Side-chain changes in a minibinder against a bacterial DinB family protein

The target is a bacterial protein of the DinB family. The site on it is made mostly of loops and helices, where aromatic side chains lie among charged and polar ones.

Target sequence: MTKQQVIDSCLHEIKCIRHIATKIPPDQYEYRPTPVQRNMTELLRYLTCCASVPLCNMRDGHWDAAEALEQAADALDVRVGFADAMDRQGEFIRSTIGAMEDADFDTLERQMPWGTPCKLGQGIIDTVLKPLVAYRMQLFLYVKASGRHDIGPAQCWVGVDPKPRV

Starting minibinder, 92 residues: GIRAEVIRLLRNLFAVVMELVFGRMFGELSSPKLVKEAKRLAKKTYKEIQKVDNEEAKRYMKEAKELVEQGKPGHWARIVQLVAQAIRLLLA

Folding the sequences together gives this model.
């Protein structure tokens, strides 16, 4: 995958996540699928930093810049600020990955959050892109289970609503 | 010896905090049992590492202990890296 393809894939995930969040029933922000999982609000907060936080580690080789992003997510009022926070994460992804050198993707050594060595490109795919895909599906299923049985592939995979039929 | 015992404690702390990293990745709340165990291991490891002649390893462990005591899920991955660095220094 090229650097630009990784950026475009991440931004597509953000588009879908942003759109799916508009479908949350207003009274379901405390919906929790099981006692040991995040509720809807906690999931939304995590979503606003779930890609940018590990991207800091991949950019820098350490986590120093990630703390401010975690704190902003923890403080977020998701009922009013989620869309803007996702847009900021998207721009962070575009600018941060965009500033990287193509050669570094295959050569610059980094470390996964669990300690395993990796090259920069693999680290971004595995800890920035793949988590966005997984959490898009998690959010979709949360929203569906919380009462929106009507949402489907258009919202989940394309980030749009189906057109009405005459 | 003391160095081997400290490395054993560091590896145990690493394993517990790794479970917290993976749990967060799965969308799970941090297990209170694992957080309690991480705090216990961090306190014990910090006490014992003071007996080892390696100031850099002590600094990494001090920061790791401080972060574990805060109990914030956003710190789990950083703690893993700090503990791993302390292990590398003691194995060198």
């Amino acid at each position: 995958m090229t650097k630009q393809q990784v950026i475009d894939s991440c931004l597509h995930e953000i588009k879908c996540i942003r759109h799916i969040a508009t479908k949350i029933p207003p009274d379901q922000y405390e919906y929790r699928p099981t006692p040991v999982q995040r509720n809807m609000t906690e999931l939304l907060r995590y979503l606003t930093c779930c890609a940018s936080v590990p991207l800091c580690n991949m950019r820098d080789g350490h986590w120093d810049a990630a703390e401010a992003l975690e704190q902003a997510a923890d403080a977020l009022d998701v009922r009013v600020g989620f869309a803007d926070a996702m847009d900021r994460q998207g721009e962070f992804i575009r600018s941060t990955i965009g500033a990287m050198e193509d050669a570094d993707f295959d050569t610059l050594e980094r470390q996964m959050p669990w300690g395993t060595p990796c090259k920069l490109g693999q680290g971004i795919i595995d800890t920035v892109l793949k988590p966005l895909v997984a959490y898009r599906m998690q959010l979709f299923l949360y929203v569906k289970a919380s009462g929106r049985h009507d949402i489907g592939p258009a919202q989940c995979w394309v980030g749009v609503d189906p057109k009405p039929r005459v | 010896g003391i160095r081997a015992e400290v490395i054993r404690l560091l590896r145990n702390l690493f394993a517990v905090v790794m479970e917290l990293v993976f749990g967060r990745m799965f969308g799970e709340l941090s297990s209170p049992k694992l957080v309690k165990e991480a705090k216990r291991l961090a306190k014990k490891t910090y006490k014992e590492i003071q007996k080892v002649d390696n100031e850099e390893a002590k600094r990494y462990m001090k920061e790791a202990k401080e972060l574990v005591e805060q109990g914030k899920p956003g710190h789990w991955a950083r703690i893993v890296q700090l503990v791993a660095q302390a292990i590398r220094l003691l194995l060198a």

All structures and binding outcomes described here come from computation, and none has been measured.

In the starting design, the binder's helix 1 lies against target Trp114 and Tyr46, the loop after it follows target Val36 to Arg38, and helix 4 meets target Trp63. Each step makes one change to the binder and is compared with the best design so far, which at first is the starting design.

Q: What does p.Arg78Ile do to predicted affinity for the target?

A: It reduces it sharply. Arg78, on binder helix 4, rests against target Trp63 and forms a salt bridge with target Asp64. Isoleucine is shorter, branched and uncharged, so it cannot form that bridge. This is a plausible cause, although the variant cannot be placed on the target reliably enough to read its contacts. Arg78 stays.

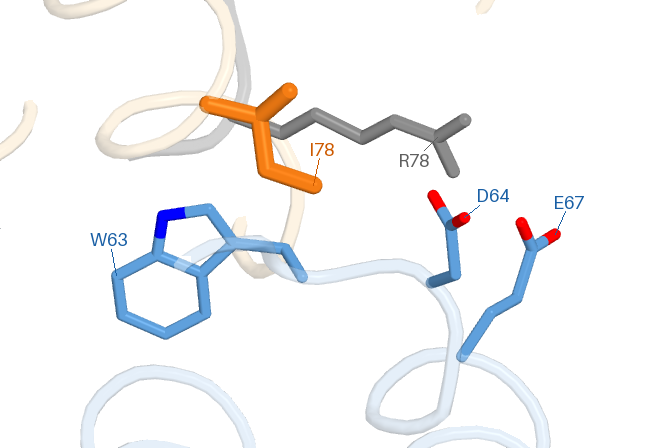
The change p.Arg78Ile, with the old side chain in gray, the new one in orange, and target Trp63, Asp64 and Glu67 in blue. These views use one predicted model apiece and draw its polar contacts as dashes; the text counts only contacts that most of the models share.

Q: Can you tell me whether p.Phe22Met improves or worsens modelled binding?

A: It worsens it. Phe22, on binder helix 1, lies against target Trp114. Methionine is also hydrophobic, but a flexible chain may replace a flat ring poorly here. The variant's position on the target is uncertain, so this remains an inference, and the change is dropped.

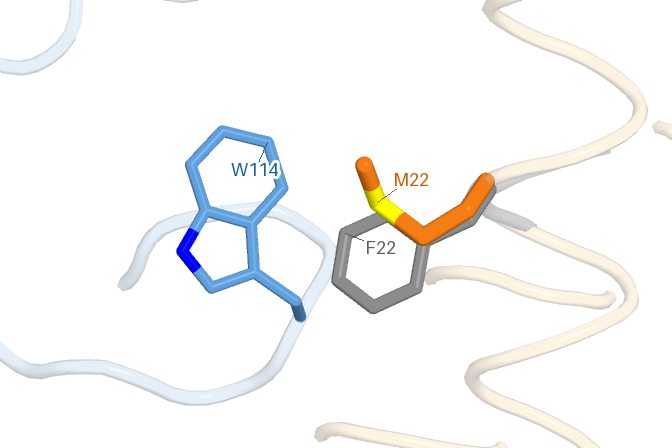
The change p.Phe22Met beside target Trp114.

Q: Does p.Gly74Leu leave the binder's expected affinity intact?

A: No, it drops. Gly74, on binder helix 4, only grazes target Glu70. There may be too little room for a bulky hydrophobic group beside that acid, but no dependable structure of the complex emerges to confirm it. Glycine is kept.

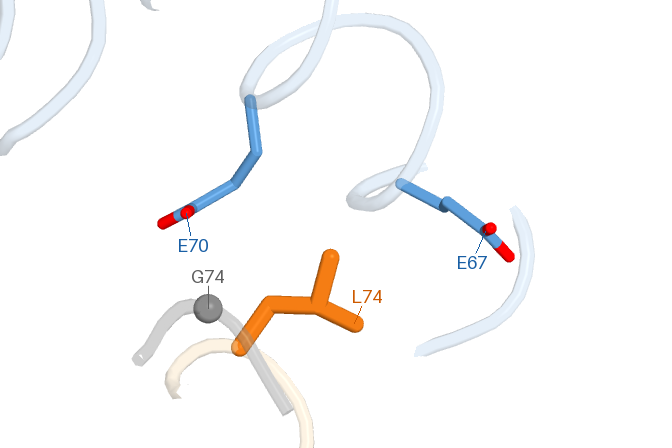
The change p.Gly74Leu with target Glu67 and Glu70.

Q: How does p.Gln81Trp affect predicted affinity?

A: It raises it greatly. Gln81, on binder helix 4, touches and hydrogen bonds to target Trp63 and Gln111. Tryptophan gives up those bonds, makes one to the backbone of target Gly61, and settles against target His62 and Trp63. Its large ring probably suits this aromatic patch because it buries surface while still donating a hydrogen bond.

Helix 1 may contribute too: binder Phe14 now meets target Gly115, binder Val21 meets target Pro113 and Trp114, and binder Arg24 is no longer close to the like charge of target Arg38. This variant becomes the best design so far.

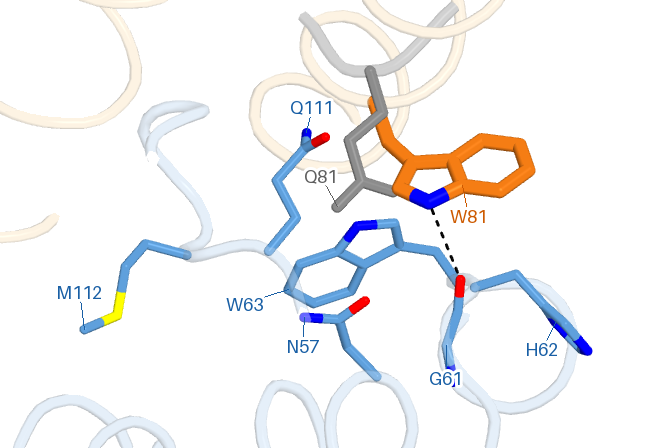
The change p.Gln81Trp among target Asn57, Gly61, His62, Trp63, Gln111 and Met112.

Q: With Trp81 in the binder, is p.Phe22Leu predicted to improve or worsen binding?

A: It worsens it considerably. Leucine still touches target Trp114, as phenylalanine does, but binder Arg24 is again near target Arg38. Repulsion between these positive charges, or a poorer fit of the smaller side chain, could contribute. Phe22 is retained.

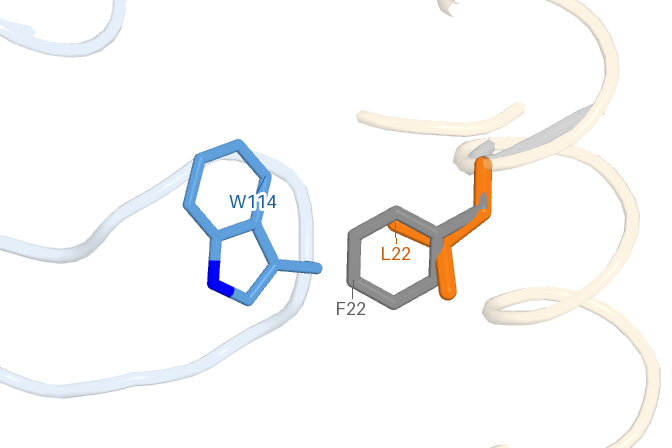
The change p.Phe22Leu next to target Trp114.

Q: Is computed affinity preserved with p.Phe22Tyr?

A: No, it falls steeply. Tyrosine keeps the ring's contact with target Trp114, but binder Phe14 loses target Gly115, and binder Val21 loses target Pro113 and Trp114. The added hydroxyl may shift how helix 1 sits on this stretch of the target. The change is set aside.

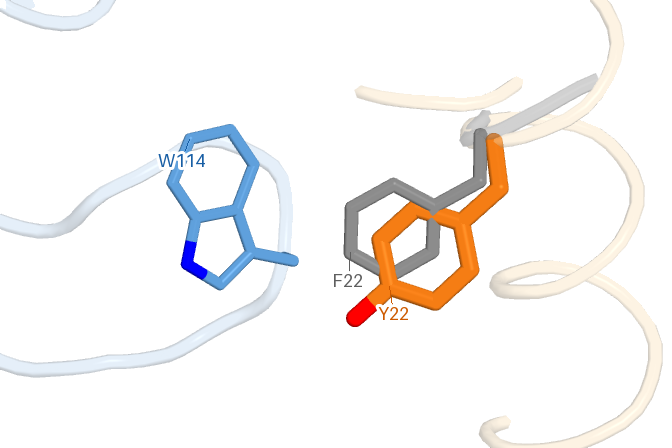
The change p.Phe22Tyr with target Trp114.

Q: What does p.Met18Arg do to modelled affinity?

A: It raises it. On binder helix 1, methionine and arginine both lie against target Trp114, so the contacts alone do not explain the gain. A positive guanidinium group can interact favorably with the face of a tryptophan ring, and it tolerates water well, either of which might help. Arg18 joins Trp81 in the best design so far.

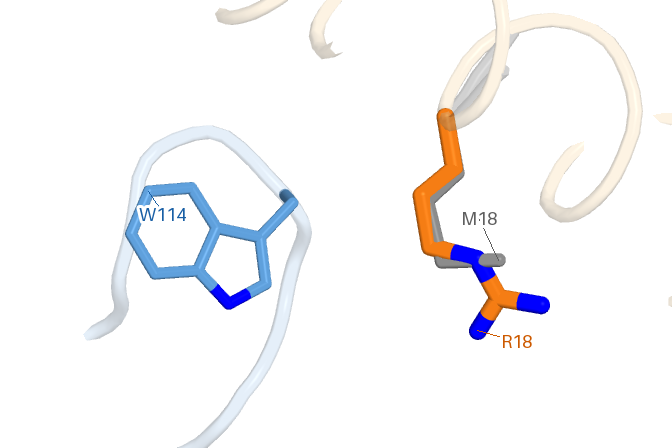
The change p.Met18Arg beside target Trp114.

Q: Now that the binder carries Arg18, does p.Phe22Leu improve or worsen predicted binding?

A: Neither; it looks neutral. Leucine again takes over the contact with target Trp114, this time without binder Arg24 approaching target Arg38. The same change is very costly alongside binder Met18, so Arg18, about one helical turn away, seems to make the ring less necessary. A substitution's effect can depend on its neighbors. With no gain, Phe22 stays.

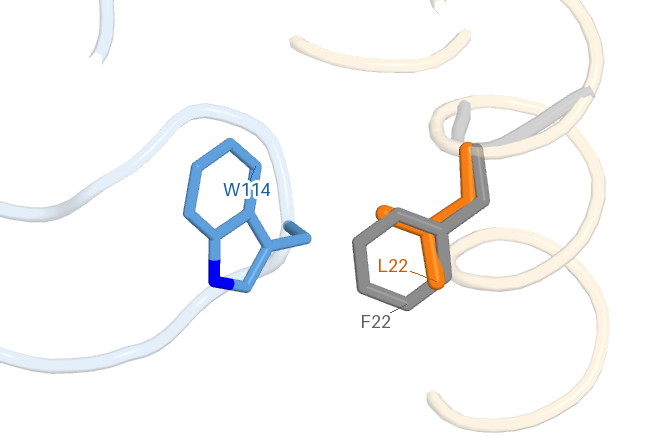
The change p.Phe22Leu, drawn with target Trp114.

Q: Does p.Met25Trp leave expected affinity intact?

A: Yes, it is about the same. Met25, on binder helix 1, touches target Trp114 and hydrogen bonds through its backbone to target Tyr135. Tryptophan keeps both interactions and also reaches target Pro113, Thr127 and Pro131. The wider contact brings no evident benefit, perhaps because fitting the large ring has its own cost. Met25 remains.

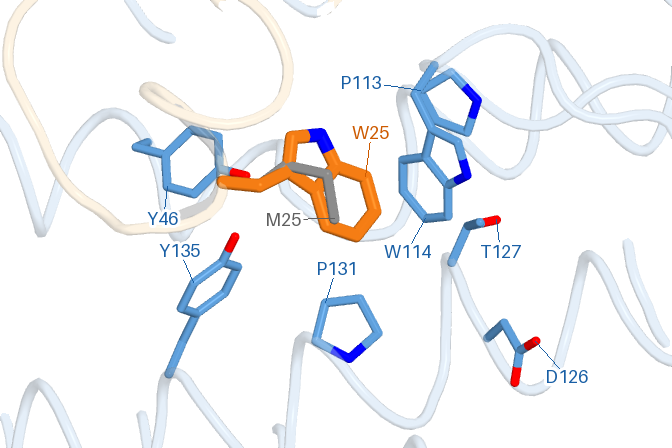
The change p.Met25Trp among target Tyr46, Pro113, Trp114, Asp126, Thr127, Pro131 and Tyr135.

Q: What is p.Gly74Ser predicted to do to affinity?

A: It leaves it essentially alone. Serine rests against target Glu70, which glycine only brushes. Taken with the leucine result, this suggests that the position accepts a small polar group more readily than a large hydrophobic one. The change is not carried forward.

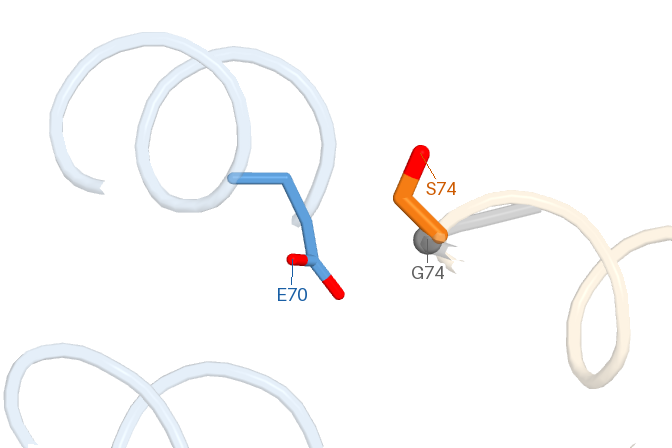
The change p.Gly74Ser beside target Glu70.

Q: Can you tell me whether p.Leu29Tyr helps or harms computed binding?

A: It harms it. Leu29, in the binder loop, nestles against target Val36, Gln37 and Arg38 and shares a backbone hydrogen bond with Val36. Tyrosine keeps that bond and adds hydrogen bonds to target Arg32 and Glu42, but loses the contact with Arg38. The new bonds may not repay that loss and the cost of stripping water from charged groups. Leu29 is kept.

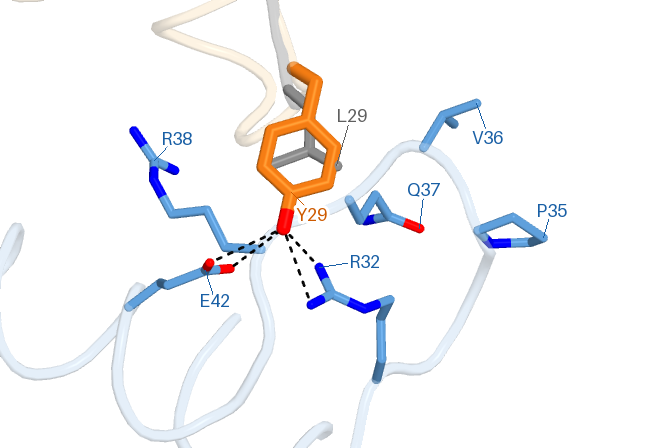
The change p.Leu29Tyr with target Arg32, Pro35, Val36, Gln37, Arg38 and Glu42.

Q: Does modelled affinity hold with p.Glu28Val?

A: Yes, it holds. At this binder loop position, glutamate and valine alike make only glancing contact with target Val36 and Gln37. That probably explains why exchanging an acid for a hydrophobic group matters so little. The best design so far is unchanged.

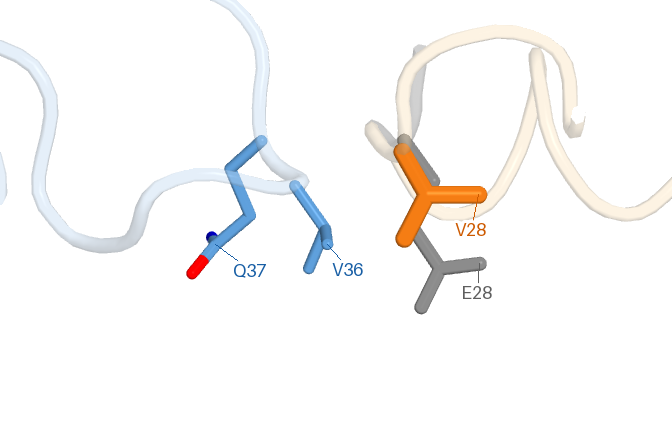
The change p.Glu28Val near target Val36 and Gln37.

Q: What does p.Arg78Lys do to expected affinity?

A: It leaves it much as it is. Like arginine, lysine lies along target Trp63 and forms a salt bridge with target Asp64. Set beside the isoleucine result in the starting design, this suggests that a long chain ending in a positive charge is what counts. Arg78 is retained.

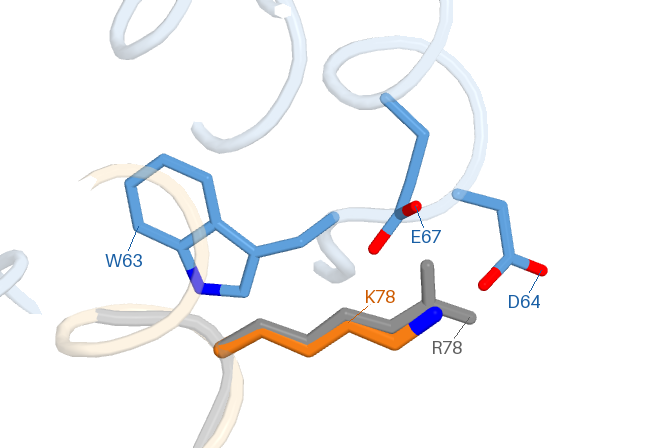
The change p.Arg78Lys with target Trp63, Asp64 and Glu67.

Q: Does p.Arg24Lys improve or worsen predicted binding?

A: It worsens it. Arg24, on binder helix 1, leans on target Tyr46, forms a salt bridge with target Glu70 and hydrogen bonds through its backbone to target Arg38. Lysine keeps all of these, but binder Leu29 loses its contact with target Arg38. Arginine's longer reach and flat tip may hold the adjoining loop in a better position. Arg24 stays.

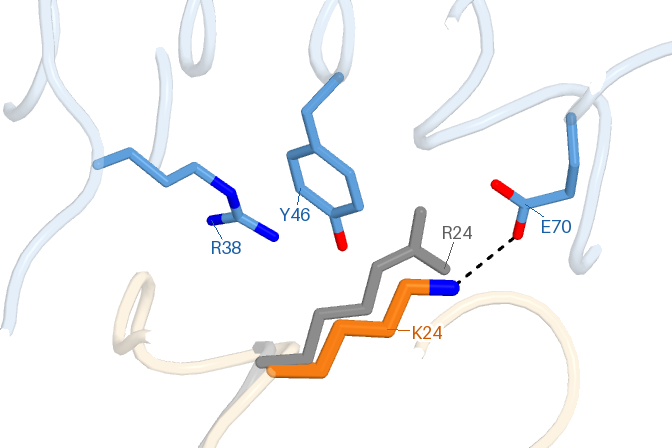
The change p.Arg24Lys among target Arg38, Tyr46 and Glu70.

Q: Does p.Phe22Ile leave computed affinity intact?

A: Yes, it is roughly level. Isoleucine hardly reaches target Trp114, against which phenylalanine rests. This fits the idea that close packing here matters less once the binder has Arg18. The change is not adopted.

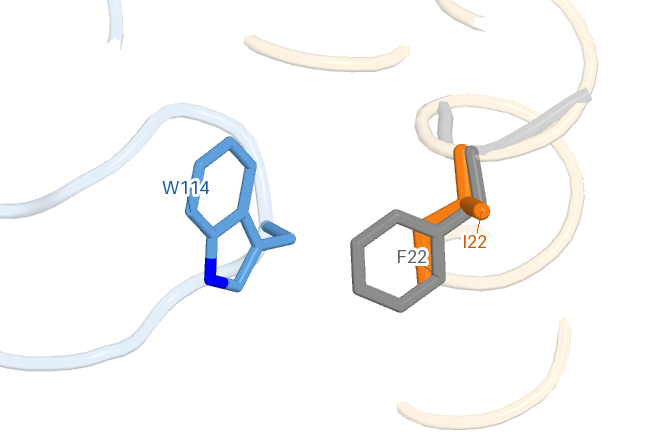
The change p.Phe22Ile next to target Trp114.

Q: What effect does p.His75Asn have on modelled affinity?

A: Little or none. His75, on binder helix 4, hydrogen bonds to target Glu67, whereas asparagine makes no lasting contact with the target. Binder Arg78 picks up a salt bridge with Glu67, which may compensate. His75 is kept.

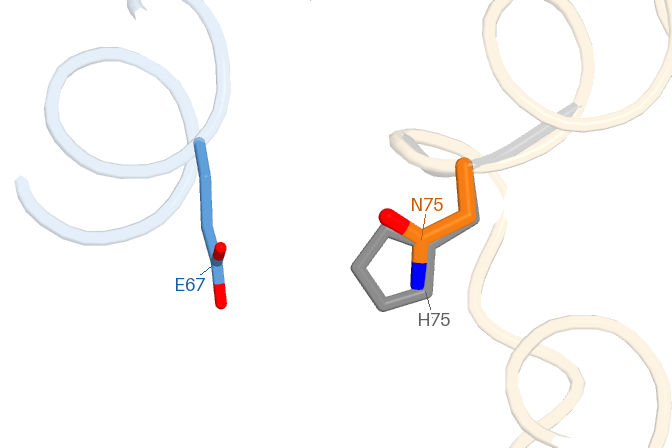
The change p.His75Asn beside target Glu67.

The best design overall is p.Met18Arg/p.Gln81Trp. It is predicted to bind far better than the starting design, and its interface is modelled with confidence.

Final sequence: GIRAEVIRLLRNLFAVVRELVFGRMFGELSSPKLVKEAKRLAKKTYKEIQKVDNEEAKRYMKEAKELVEQGKPGHWARIVWLVAQAIRLLLA

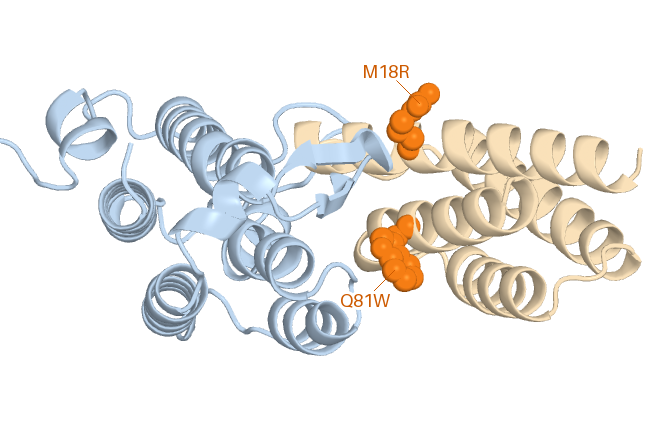
The whole final complex, with the target in pale blue, the binder in pale orange, and the changed side chains, binder Arg18 and Trp81, as orange spheres.

The predictions favor a binder that engages both target Trp63 and target Trp114. Around Trp63, they favor tryptophan at binder position 81 and a long positive side chain, arginine or lysine, at 78 to pair with target Asp64. Around Trp114, they favor arginine at binder position 18 among hydrophobic neighbors at 21, 22, 25 and 80. Phenylalanine is the safest choice at 22, although leucine and isoleucine serve alongside Arg18. They also favor binder Arg24 against target Tyr46 and Glu70, and binder Leu29 in a loop that pairs its backbone with target Val36 and Arg38.

The predictions argue against isoleucine at binder position 78, leucine's bulk at 74, lysine at 24 and tyrosine at 29, and against tyrosine or methionine at 22, both tried only with Met18. Binder positions 25, 28 and 75 each tolerate the replacement tried, and extra contacts alone are no assurance of better predicted binding.